The target is tRNA(Ile)-lysidine ligase from Gammaproteobacteria.

Target sequence: MAGQHETTVAWPVWQTPLALPAGLGTVQLVPGGELRRPREEESVSIRFKAPGVLHIVGRNGGRKLKKIWQEQGIPPWRRDTTPLLFYGETLIAAAGVFVTREGAAEDKEGVSLVWHA

Starting minibinder: MDEIDRLARRLERAFKRADRRYARRIEELRRKAGSEEGRRELRAAIRLRRRVHIQFAYIMELVALSRIPGALSEKEKEAVREMQRGLIEFLQQ

Predicted structure:
Amino acid sequence: MAGQHETTVAWPVWQTPLALPAGLGTVQLVPGGELRRPREEESVSIRFKAPGVLHIVGRNGGRKLKKIWQEQGIPPWRRDTTPLLFYGETLIAAAGVFVTREGAAEDKEGVSLVWHA
Amino acid sequence: MDEIDRLARRLERAFKRADRRYARRIEELRRKAGSEEGRRELRAAIRLRRRVHIQFAYIMELVALSRIPGALSEKEKEAVREMQRGLIEFLQQ
């Protein structure tokens, strides 16, 4: 499989499991949880980089992904392999680490991002 | 026979059956796409069919890779089986 550092992995049928490259396992979006569902027009993908200033649930103010990794205690060798869920160009969540303000569910019909590494 | 190969045949059958349903649904929606809501439903149905085609093609590419010795690790093969089972279940709804 292709290297994960530069890879955008399309997730066309987000209701089903997605195999990740380089033996990183699978991800699923399962019912019940804190993430909003993708809108009909939003493409879903998994990436491993997210540029720009991010606003995560539970923190004030924005910061770049590297700072978030540091604050969340994620060691450097796990940062490049942690799946990042995108709806369109919007970062929604980092598997097992954080949810963005844009990704937070506003109702009871949310989903959870589950990573089986 | 590898489980991936058995699942591939099941998936191919499920895909063909579901694709016929999607095509019929799209035809039905085209006949009544006079309202904005009808057009929105039509676009969503077309997008779903396209997304399913893309996912199916990707899985079948991975199935082909699984037949090449050493191309996929055992962990990667299990991920392919998970994708196959998931899409089969989705298509049979």

All structures and mutation effects described here come from computation, and none was measured in an experiment.

## K75Y

The starting design is the first template. In its third helix, K75 rests against target G23 and hydrogen-bonds to that residue's backbone. With K75Y, the design is expected to be a much weaker binder, and no reliable complex is predicted. A rigid aromatic ring probably cannot follow the path that flexible lysine takes to this loop.

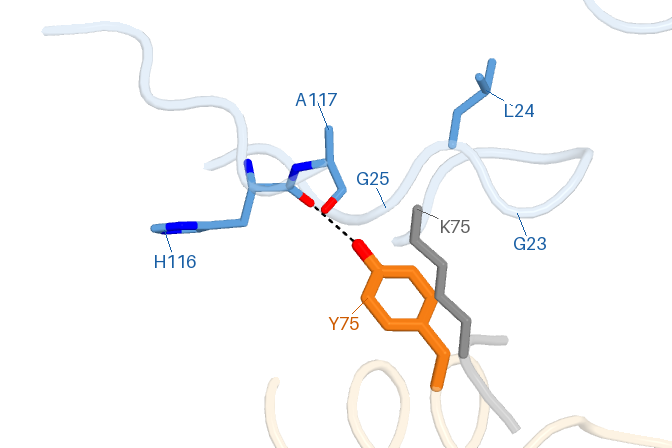
K75Y near target G23, L24 and G25, with the old side chain in gray, the new one in orange and target residues in blue. Throughout, dashed lines are the polar contacts of just the one model drawn; the description keeps to bonds found in a majority of the models.

## R51L

Binder R51, in helix 2, lies against target P12, hydrogen-bonds to its backbone and forms a salt bridge with target E40. The R51L variant is expected to be a far weaker binder. It has no dependable placement on the target. Leucine cannot make arginine's polar contacts, but the trouble may equally be fitting a branched, greasy side chain here.

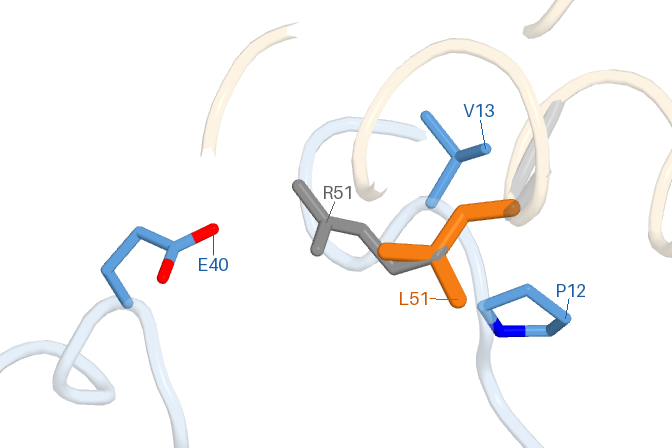
R51L with target P12, V13 and E40.

## Y58L

Farther along helix 2, Y58L replaces a tyrosine that only grazes target A19. A much weaker binder is expected, with no clear docking arrangement. So light a contact does not explain the loss, although tyrosine's reach or hydroxyl may matter more than it appears to.

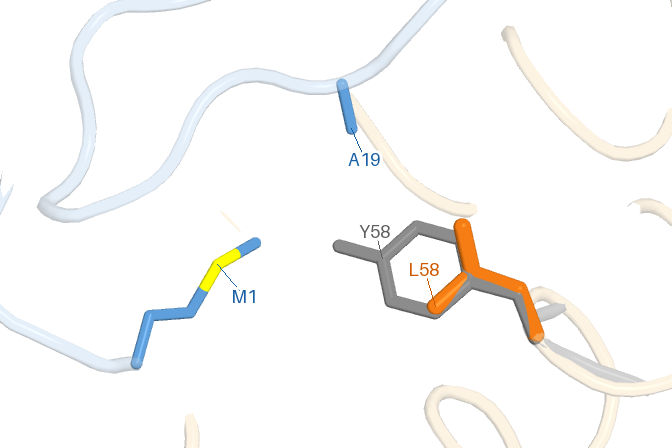
Y58L beside target M1 and A19.

## Q55W/E76I

This variant changes both contact helices. Binder Q55 sits against target P12 and V13, while binder E76 touches target G23 and hydrogen-bonds to its backbone. Together, the mutations are expected to give a far weaker binder, and the modelled complex becomes uncertain. Tryptophan may be too large, and isoleucine's side chain cannot hydrogen-bond, so either could be responsible.

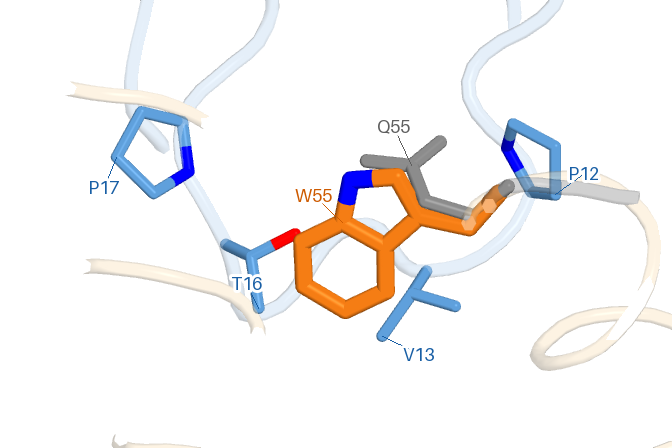
Q55W among target P12, V13, T16 and P17.

## M83A

M83A shortens a helix 3 methionine that presses against target L18 and A19. The variant is expected to be a stronger binder and becomes the template.

The alanine only brushes target P17 and A19, but binder Y58 gains a hydrogen bond to the backbone of A19. Removing bulk probably lets this target loop settle against the helices. A side chain can touch the target and still get in the way of a better fit.

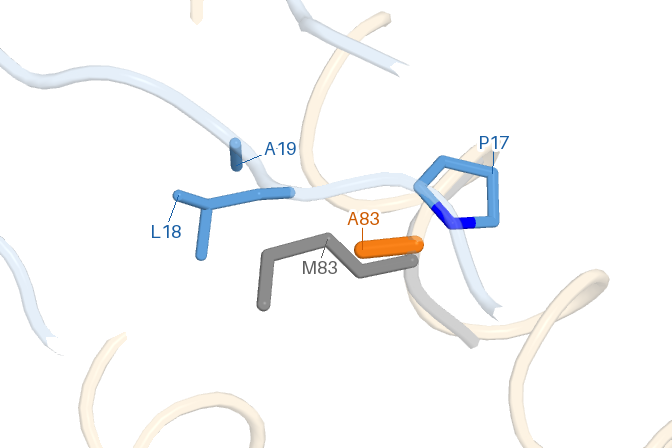
M83A facing target P17, L18 and A19.

## L62F

Binder L62, in helix 2, makes glancing contact with target A19, and L62F puts a larger ring there. The expected result is a much weaker binder, for which no convincing complex emerges. Phenylalanine may crowd the same loop that M83A made room for.

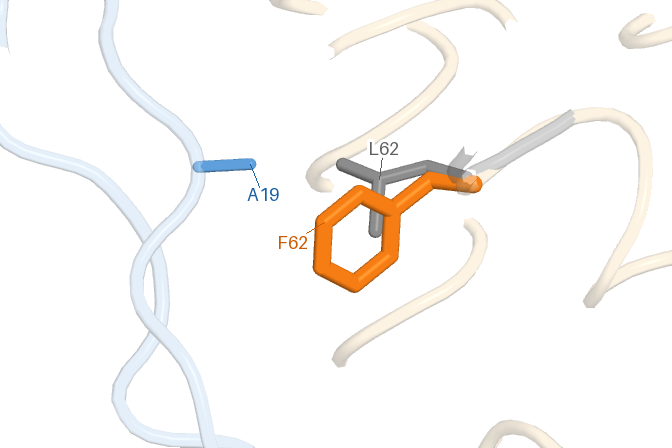
L62F next to target A19.

## I54Q

In helix 2, I54 leans on target P12. Making it polar with I54Q is expected to produce a much stronger binder, so this mutation joins M83A in the template.

Glutamine keeps the P12 contact, and the gains appear elsewhere: binder R47 now lies against target E40 and E41, and binder Q55 hydrogen-bonds to the backbone of target V13. The benefit may come from removing isoleucine, whose branch close to the backbone could keep the helix from seating well.

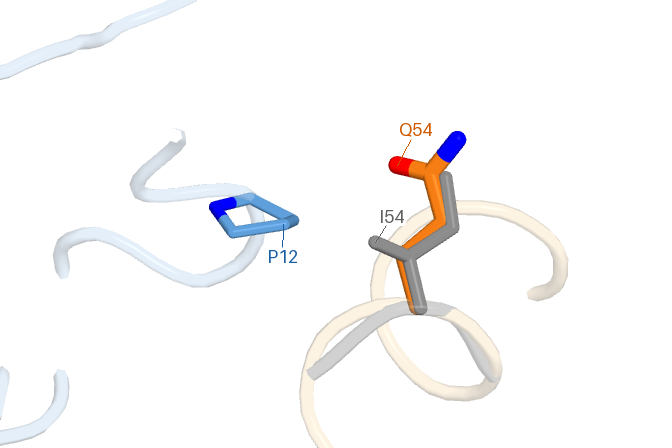
I54Q against target P12.

## Q55R

Binder Q55 now touches target V13 and hydrogen-bonds to its backbone. Q55R offers a longer, positively charged hydrogen-bond donor. This variant is expected to be a far weaker binder and cannot be placed with confidence. Arginine likely overshoots the backbone or brings charge into too tight a space.

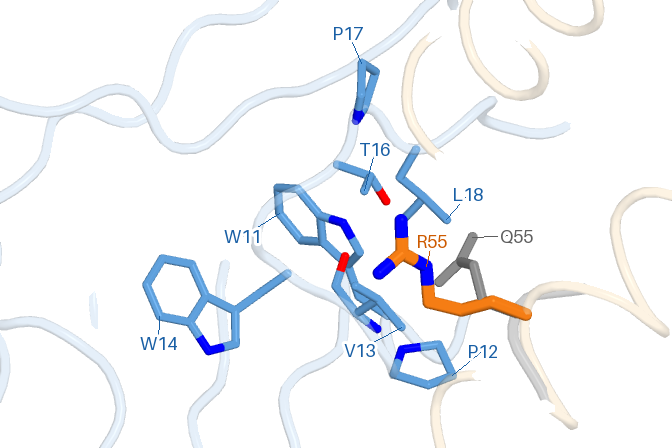
Q55R by the target loop that includes W11, P12, V13 and P17.

## R51G

In the current template, R51 contacts target P12 and holds target E40 through a salt bridge and a backbone hydrogen bond. R51G removes the side chain altogether. Predicted binding is about the same, and the template keeps arginine.

Glycine only skims target P12 and V13. Binder R47 loses its contact with target E41, and binder Q55 trades its V13 hydrogen bond for contact with P12. Meanwhile, binder R40 forms a salt bridge with target E40, which may compensate. Arginine is therefore dispensable in this template, and the contrast with R51L could reflect leucine's shape or the earlier background.

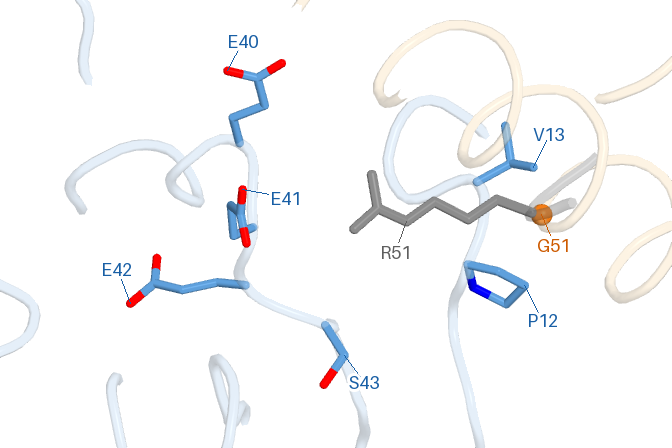
R51G with target P12, V13 and E40 through S43.

## L87F

L87F enlarges a helix 3 leucine that lightly touches target T16. No real change in binding is expected, and leucine stays. The ring sits at the fringe of target V13 and T16, while binder Q55 gains contact with target P12 and loses its hydrogen bond to V13. There seems to be room for a larger hydrophobic residue, but little reward.

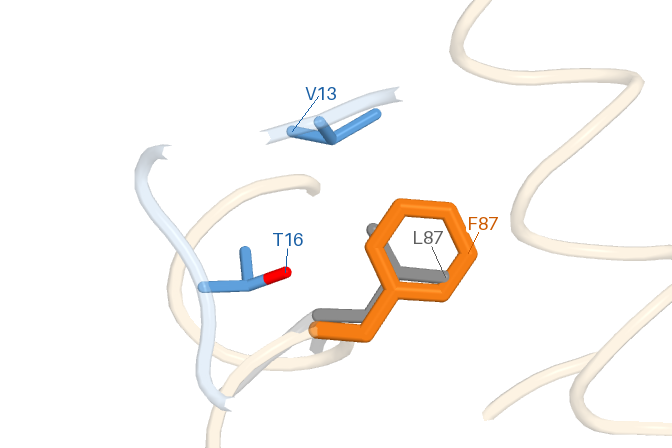
L87F near target V13 and T16.

## Q55H/E82I

Binder Q55 touches target V13 and hydrogen-bonds to its backbone. On helix 3, E82 lies against target P17 and T26, a strand residue to which it also hydrogen-bonds. Q55H/E82I is expected to be a stronger binder, and both mutations enter the template.

Histidine preserves the V13 hydrogen bond while contacting both P12 and V13. Isoleucine gives up the T26 hydrogen bond but still covers P17 and T26, and binder L87 now rests on V13. A compact polar ring and a nonpolar side chain plausibly suit these proline surfaces, though their contributions cannot be separated.

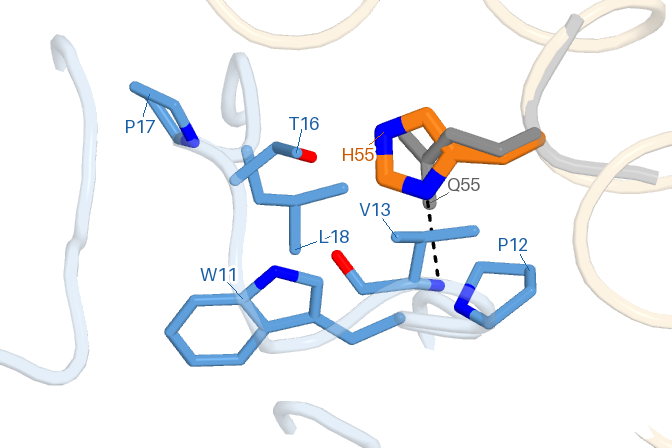
Q55H alongside target P12, V13, T16 and P17.

## H55V/F90W

H55V replaces the histidine that contacts target P12 and hydrogen-bonds to V13. F90W enlarges a helix 3 ring lying across target V13, Q15 and T16. The pair is expected to make a much weaker binder, with no well-defined complex. Valine's side chain cannot supply the hydrogen bond, and tryptophan may not fit the phenylalanine site; the cause could be either or both.

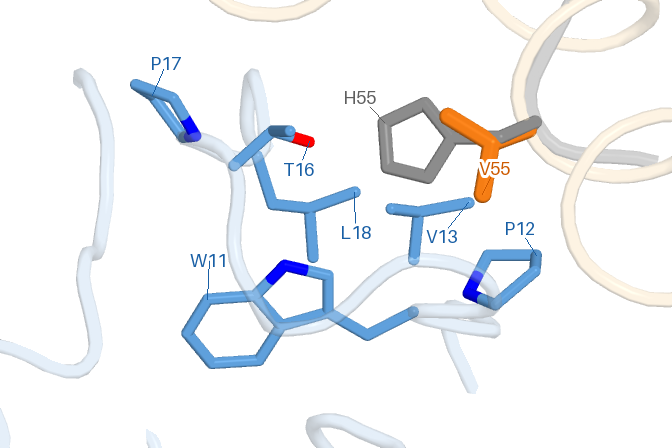
H55V with target P12, V13 and neighboring loop residues.

## Q54A

Q54A trims the binder glutamine beside target P12 to a methyl group. Expected binding is essentially unchanged, and the template retains glutamine. Alanine still reaches P12, which supports the idea that I54Q helped by removing isoleucine more than by adding an amide.

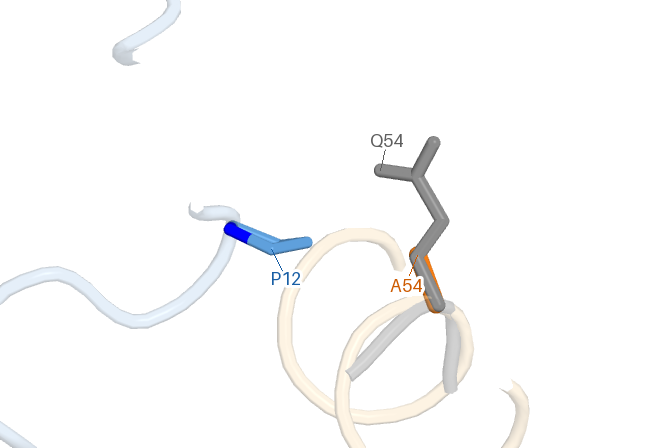
Q54A beside target P12.

## L87K

Binder L87 now sits against target V13, and L87K gives it a charged tip. A far weaker binder is expected, without a trustworthy bound structure. Since phenylalanine was tolerated here, the likely problem is placing a charge against nonpolar valine, where it would be partly cut off from water.

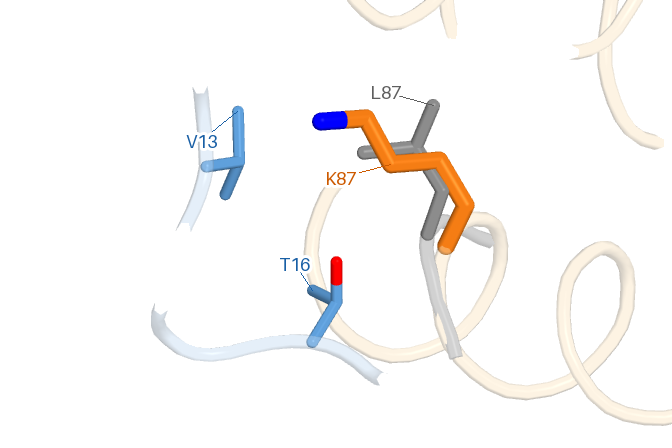
L87K facing target V13 and T16.

## Q54A/A83G

This variant shrinks binder Q54, which contacts target P12, and binder A83, which just reaches target P17 and A19. It is expected to be neither a stronger nor a weaker binder, and is not carried forward. A54 maintains the P12 contact, and G83 grazes P17. Position 83 appears to need smallness more than any particular contact.

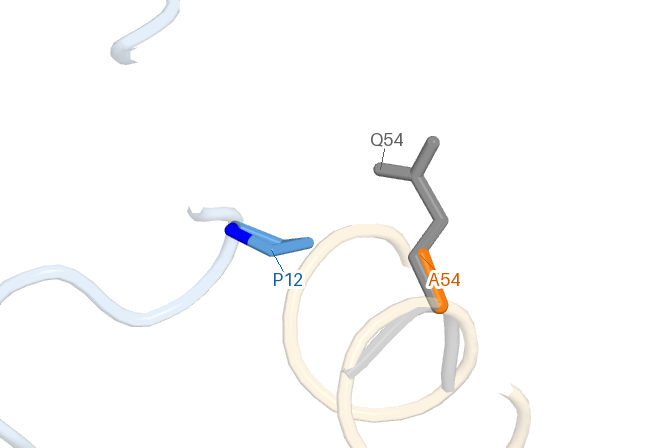
Q54A, from the Q54A/A83G variant, with target P12.

## E61R

E61R reverses the charge of a helix 2 residue that has no consistent contact with the target. Predicted binding stays level, and the template is unchanged. Arginine finds no lasting partner on the target either, which probably explains the indifference.

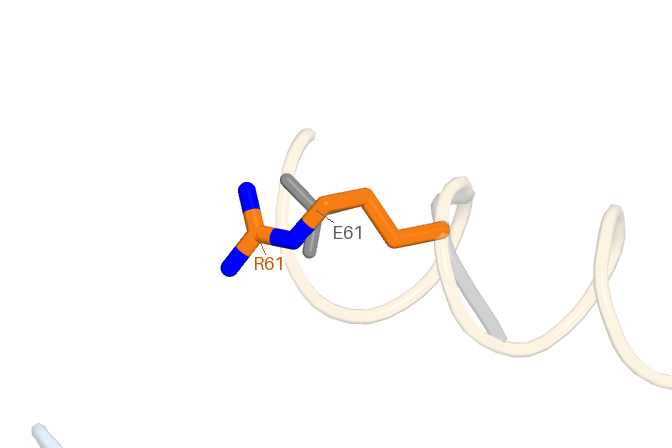
E61R, with no target residue near enough to be drawn.

## R51M/G86Y

R51M removes the arginine that engages target P12 and E40. G86Y adds a large ring where helix 3 passes close to target T16 and P17. This variant is expected to be a much weaker binder and is set aside.

The modelled binder moves to another surface, with M51 against target I74, P75 and R78, and Y86 brushing target P76 and W77. Tyrosine may obstruct the original fit, but its effect cannot be told apart from that of methionine.

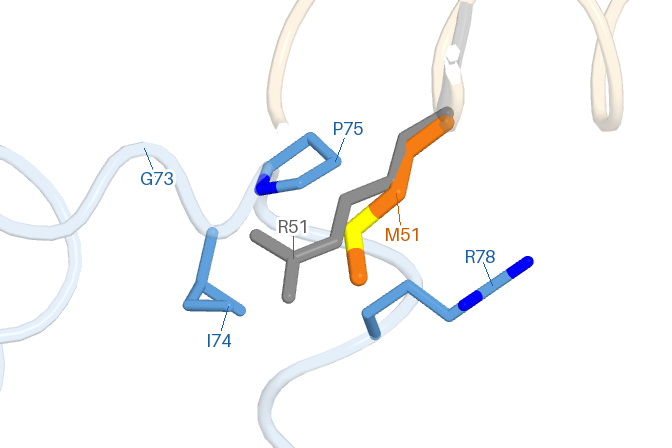
R51M near target I74, P75 and R78, with the template binder overlaid on the variant's pose.

## What the target wants

The best design carries I54Q/Q55H/E82I/M83A. It is expected to be a much stronger binder than the start, and its interface is predicted with confidence.

Final sequence: MDEIDRLARRLERAFKRADRRYARRIEELRRKAGSEEGRRELRAAIRLRRRVHQHFAYIMELVALSRIPGALSEKEKEAVRIAQRGLIEFLQQ

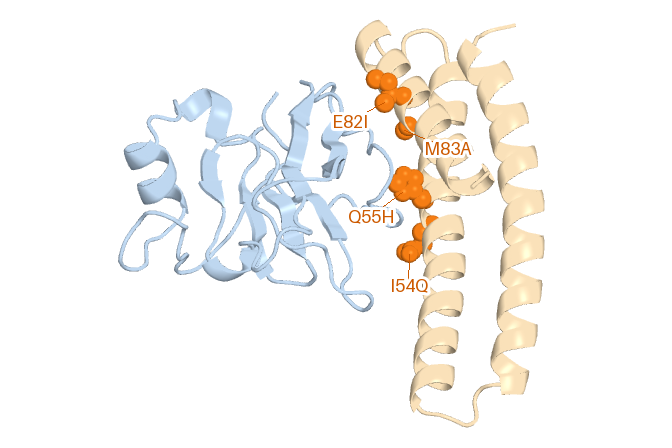
The whole complex, with the target in pale blue, the binder in pale orange and the I54Q/Q55H/E82I/M83A side chains as orange spheres.

The predictions favor helices that fit closely against the target's loops and hydrogen-bond to their backbone: binder H55 to target V13, Y58 to target A19, and K75 and E76 to target G23. Nonpolar side chains fill in around these, with binder A79 on target A19, I82 on target P17 and T26, and L87 and F90 on target V13. Target E40 is met by binder A44 and the positive charges of R47 and R51, although binder R40 may stand in for R51.

They also favor leaving room, with alanine or glycine at binder position 83 and glutamine or alanine over isoleucine at 54. The binder substitutions to avoid are arginine at 55, lysine at 87, leucine at 51 or 58, phenylalanine at 62 and tyrosine at 75. Larger rings at 55, 86 and 90 are suspect too, though each appears only alongside another mutation.